The target was Cysteine-rich DPF motif domain-containing protein 1 from Clupeocephala: MEQTSRQKTFTCQSCGLDSPYSYYGQKPPNTRAIVLLEECFVTKDPFCPEKDTFLVLGSTCSLCSRCVCVGSDCSLFYTKRFCVQCVNEHLEQFPPQIQAELAKKKQQRSEAAAS

The starting design was a 67-residue minibinder: MRFTLDEKGRLVIHVEDVDEHGNISLQIALRIPAPSDPRFAEFFREVMRFAMATIRFARRLRRLHAQ

The site had two adjoining parts. The binder's third strand made backbone hydrogen bonds with target V35, L37, V70 and S72. Beside it, the binder's helix covered a hydrophobic surface that included target I34, F54, L55, V56 and L57, with the target's charged R32 and D45 at its margins.

All structures and all gains or losses in binding described here were computed, and none was checked by experiment. Each variant was compared with the baseline, the best design up to that point, and its substitutions were carried forward only where stated.

## Variant 1: Q27→L/V47→A

In the binder's strand, Q27 lay against target L76 and hydrogen-bonded to target V70, F77 and R81. In the helix, V47 touched target I34. Predicted affinity was much higher, and this variant became the baseline.

The binder shifted, placing L27 against target V70 while A47 still met target I34. Binder L26 gained a backbone bond to target F77, and binder H21 and N23 reached target Q108, although the backbone pairing with target S72 was lost. Leucine may have favored this position by exchanging polar contacts for nonpolar packing, but neither substitution was tested alone.

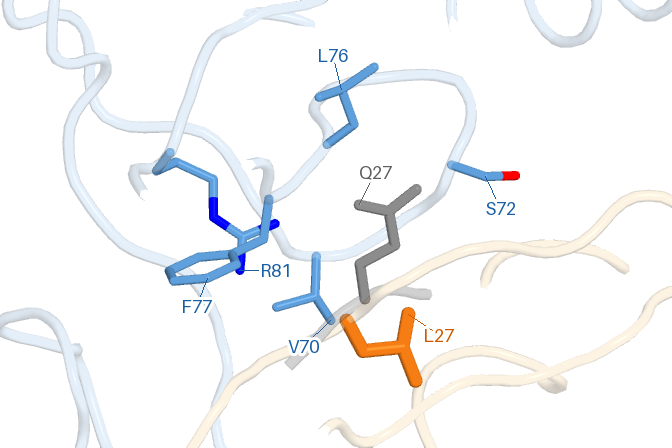
Q27→L beside target V70, L76, F77 and R81, with the old side chain gray, the new one orange and target residues blue. In every panel, a dashed line is a polar contact in that particular model; the text counts only contacts that most of the models share.

## Variant 2: A29→W/L30→F

Binder A29 paired with the backbone of target L37 and nestled against target L37 and F77, while binder L30 touched target I34 and L36. With both enlarged, predicted affinity was far lower. No reliable model of the complex emerged. Tryptophan plausibly overfilled the space that alanine occupied, though phenylalanine may have contributed.

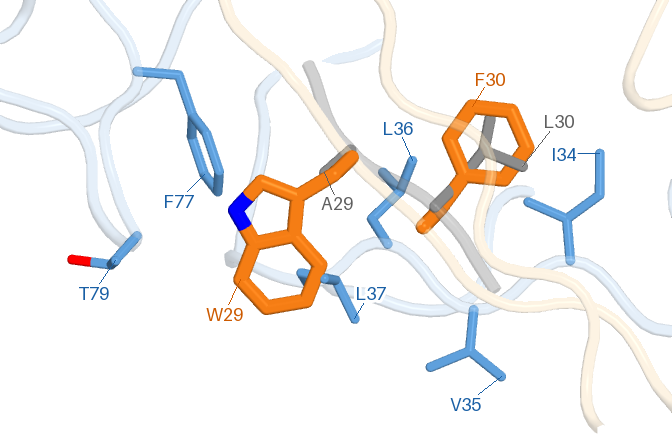
A29→W/L30→F overlaid on the baseline pose, near target I34, L36, L37 and F77.

## Variant 3: A29→P/R49→E

Binder A29, the backbone partner of target L37, was replaced together with R49, which only grazed target T53. The result was a much lower predicted affinity, and the binder could not be placed with confidence. Proline has no amide hydrogen to donate, so it probably interrupted the strand pairing.

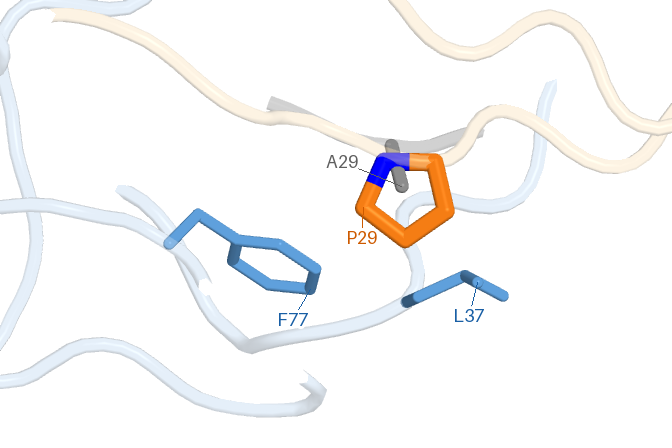
A29→P overlaid on the baseline pose, beside target L37 and F77.

## Variant 4: N23→K/L27→E

Binder N23 touched target K105 and hydrogen-bonded to target Q108, and binder L27 rested on target V70. Predicted affinity fell sharply.

K23 kept a bond to target Q108, but E27 turned to target L76 and F77, as the original glutamine had. The binder shifted, regaining its backbone pairing with target S72 and losing that with target F77. A polar residue at position 27 may favor the starting arrangement, and lysine may also have been unwelcome near the positive target K105.

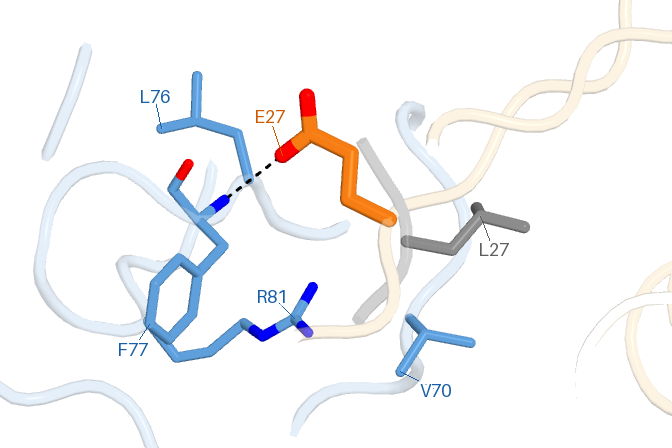
L27→E among target V70, L76, F77 and R81.

## Variant 5: N23→D/R56→E

Acidic residues replaced binder N23, which bonded to target Q108, and binder R56, which formed a salt bridge with target D45. This pair gave a far lower predicted affinity and no dependable pose. A likely cause was that glutamate turned the attraction to target D45 into repulsion, although the change at position 23 could also have mattered.

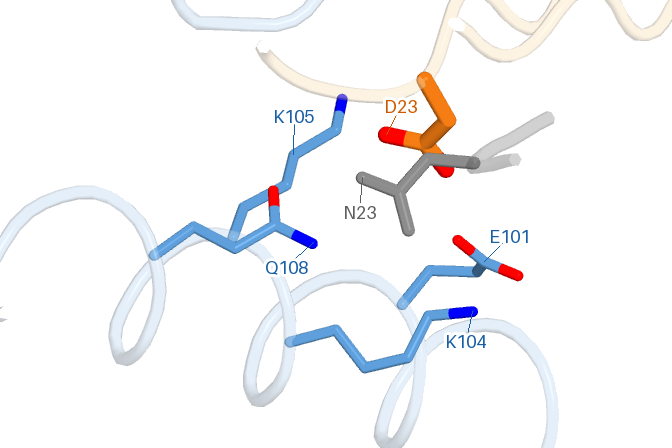
N23→D overlaid on the baseline pose, near target E101, K104, K105 and Q108.

## Variant 6: L30→V/F43→Y

Binder L30 spanned target I34 and L36, and binder F43 lay on target A33. Predicted affinity was essentially unchanged. The shorter V30 reached only target I34, Y43 stayed on target A33, and binder L26 lost its backbone bond to target F77. Both substitutions apparently preserved enough of the original packing.

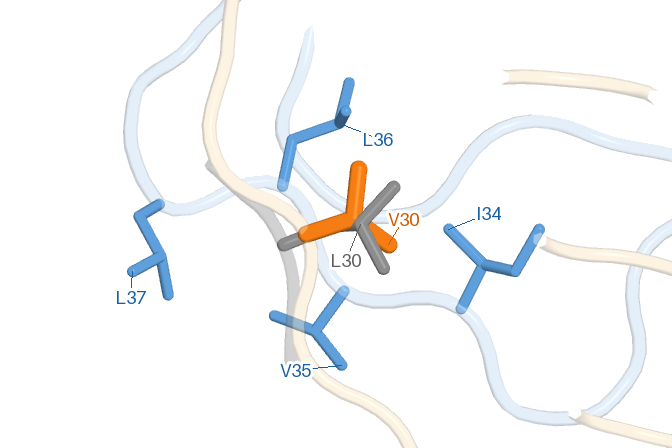
L30→V alongside target I34, V35, L36 and L37.

## Variant 7: L26→E/R31→P

Both binder residues made backbone bonds, L26 with target F77 and R31 with target V35. They also leaned on target F77 and L37, respectively. Predicted affinity was much lower, and the binding geometry was left uncertain. Proline could have broken the pairing with target V35, while glutamate would have been a poor partner for an aromatic ring.

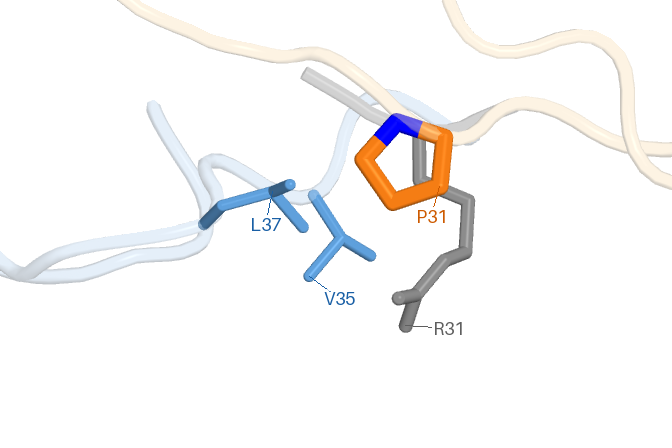
R31→P overlaid on the baseline pose, beside target V35 and L37.

## Variant 8: R31→V/E42→Y

Binder R31 paired with target V35 and touched target L37, while binder E42 formed a salt bridge with target R32. The substitutions left predicted affinity about where it was.

V31 retained both strand contacts, whereas Y42 found no lasting partner. Position 31 therefore seemed to need a backbone able to pair more than it needed a charge, and the salt bridge at position 42 appeared dispensable.

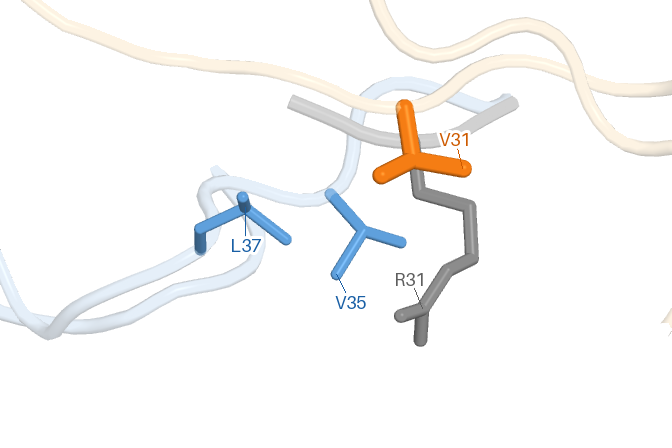
R31→V next to target V35 and L37.

## Variant 9: E46→L/A53→H

In the binder's helix, E46 hydrogen-bonded to the backbone of target R32, and A53 sat against target L55. Predicted affinity dropped steeply, and no convincing complex was obtained. Leucine could not supply the side-chain hydrogen bond, and histidine may have crowded target L55. Either might account for the loss.

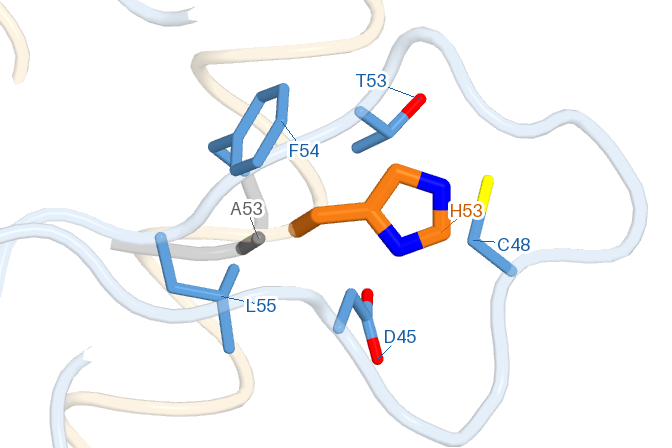
A53→H near target D45, C48, T53, F54 and L55.

## Variant 10: N23→R/L61→V

Binder N23 contacted target K105 and Q108, and binder L61 reached target L17 and C69. Predicted affinity was far below that of the baseline.

R23 only brushed target Q108, and V61 kept target L17 but lost target C69. The binder slid back into pairing with target S72, as in variant 4, even though L27 was present. This suggested that asparagine at position 23 helped to hold the baseline pose, though weaker packing at position 61 was another possible cause.

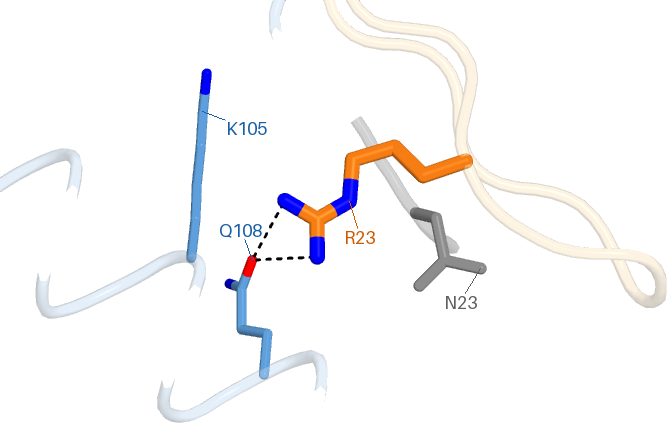
N23→R near target K105 and Q108, with the earlier binder overlaid on the new pose.

## Variant 11: A47→I/R60→M

Binder A47 touched target I34, and binder R60 lay against target F47. Predicted affinity was lower.

Both new residues kept those partners, but the binder's strand lost contacts with target I34, V70 and F77. The bulkier isoleucine may have altered how the binder sat, which would agree with the gain when alanine replaced valine in variant 1. Methionine also removed a positive charge that could have attracted the ring of target F47.

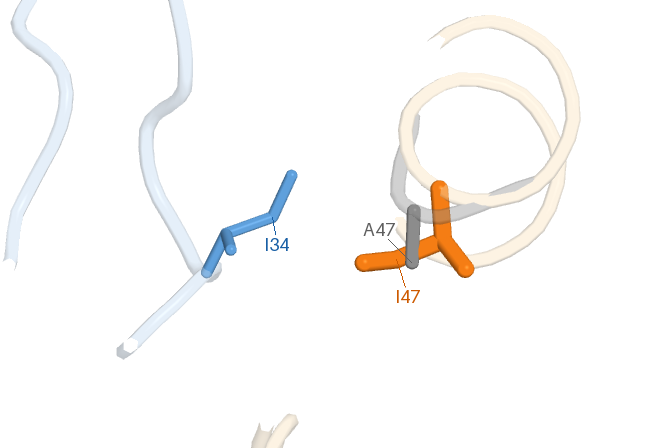
A47→I beside target I34.

## Variant 12: L26→P/A34→P

Binder L26 met target F77 through both packing and a backbone bond, while binder A34 lay in a loop with no persistent target contact. Predicted affinity was higher, and both prolines were carried into the new baseline.

P26 kept the backbone bond, presumably through its carbonyl, and P34 made no lasting contact. Binder E46 gained target T31, and binder F50 lost target V42. These small changes did not explain the improvement. One or both prolines may have stiffened the binder in its bound shape.

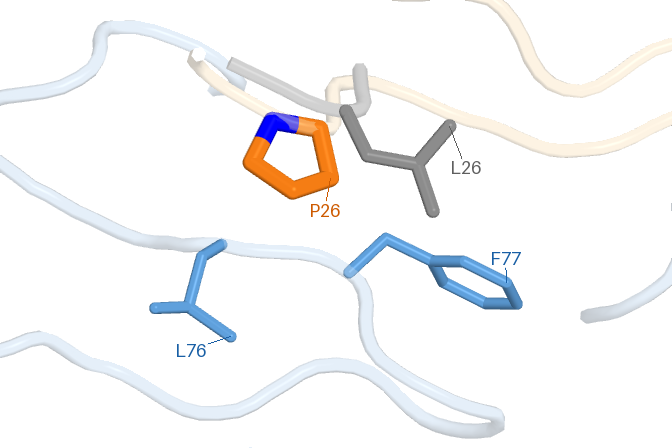
L26→P next to target L76 and F77.

## Variant 13: S25→L/I28→F

Binder S25 lightly brushed target S72 and K105, and binder I28 rested on target V56. Little changed in predicted affinity. L25 pressed more fully against the same neighbors and F28 added target L36, but binder P26 traded its backbone bond with target F77 for packing. The added contact may have merely offset the lost bond.

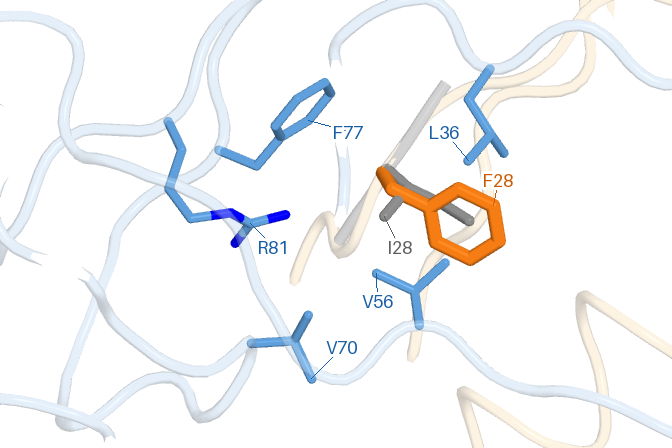
I28→F among target L36, V56, V70, F77 and R81.

## Variant 14: P26→V/I32→V

Binder P26 bonded to the backbone of target F77, and binder I32 touched target I34. With valine at both positions, predicted affinity was much lower. Neither valine held a stable contact with the target. The strand had probably lost its hold at two separate points, though the share of each remained unknown.

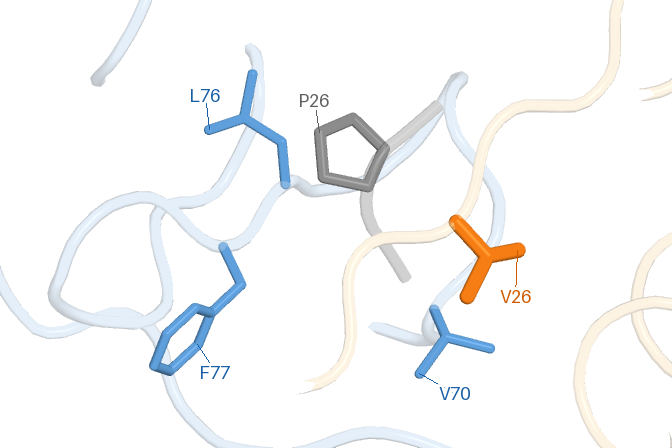
P26→V near target V70, L76 and F77.

## Variant 15: S25→N/E46→D

Binder S25 had only glancing contact with target S72 and K105, while binder E46 touched target T31 and bonded to the backbone of target R32. Predicted affinity held roughly steady. N25 settled against target S72, and D46 formed a salt bridge with target R32. Taken with variant 9, this suggested that the target loop suited an acidic partner of either length.

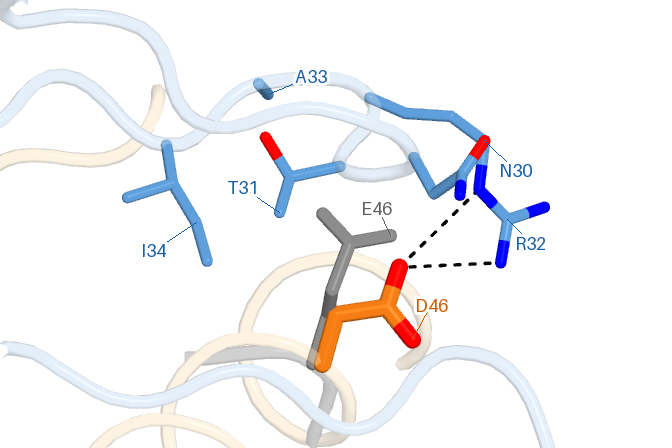
E46→D beside target N30, T31, R32, A33 and I34.

## Variant 16: P26→L/F50→M

Binder P26 paired with target F77, and binder F50 sat among target P28, I34, L36, F54, L55 and V56. Predicted affinity was similar to the baseline's.

L26 lay against target F77, and M50 contacted target P28, I34, V42 and F54. A flexible hydrophobic side chain seemed able to stand in for the ring. The tolerated return of leucine also cautioned against crediting P26 alone for variant 12.

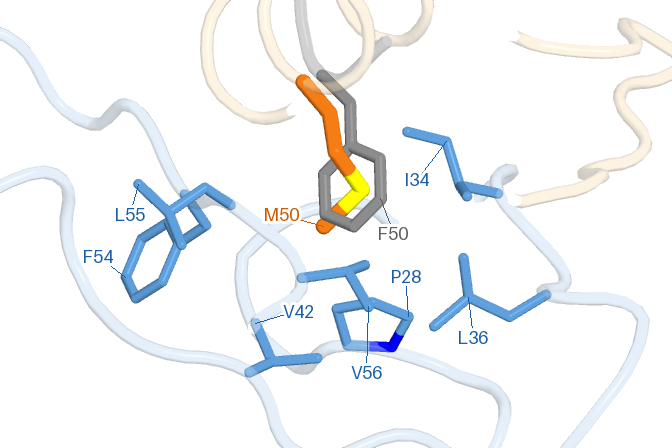
F50→M among target P28, I34, L36, V42, F54, L55 and V56.

## Variant 17: I28→P/F43→H

Binder I28 touched target V56, and binder F43 covered target R32 and A33. There was no appreciable change in predicted affinity.

H43 kept target A33, and the new proline met target E38, C40, V56, V70 and R81. The bond to target R81 passed from the backbone of binder L27 to that of binder P26, which lost its bond to target F77. Proline was probably tolerated because position 28, unlike 29 and 31, made no backbone bond to the target.

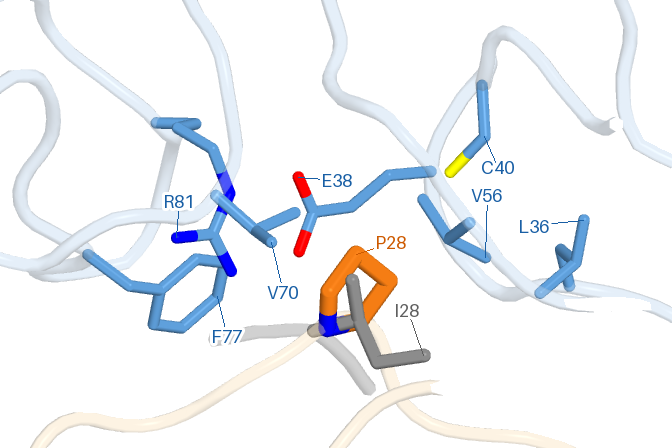
I28→P among target E38, C40, V56, V70 and R81.

## The resulting design

Variant 12 ranked best overall, carrying L26→P/Q27→L/A34→P/V47→A, with a predicted affinity far higher than that of the start. Its sequence was: MRFTLDEKGRLVIHVEDVDEHGNISPLIALRIPPPSDPRFAEFFREAMRFAMATIRFARRLRRLHAQ

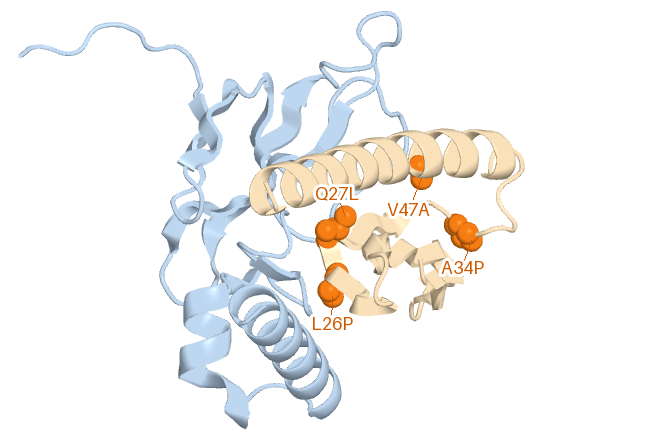
The final complex, with the target pale blue, the binder pale orange and side chains that differ from the start as orange spheres.

The predictions favored a binder strand whose backbone paired with target F77, L37 and V35 through positions 26, 29 and 31. The preferred side chains were proline or leucine at 26, leucine at 27 against target V70, a small alanine at 29 and isoleucine at 32 against target I34. Asparagine was preferred at 23, facing target Q108, while binder positions 25, 28, 30 and 31 allowed some variety.

On the binder's helix, the predictions favored an acid at 46, alanine at 47 and 53, a large hydrophobic residue at 50, arginine at 56 opposite target D45, arginine at 60 and leucine at 61. Binder F57 also covered the hydrophobic surface but was never varied.

Because substitutions came in pairs, each of these preferences remained an inference. With that reservation, the predictions argued against proline at 29 or 31, bulk at 29, 47 or 53, charge at 23, 26 or 27, shorter side chains at 32 or 61, and an acid facing target D45.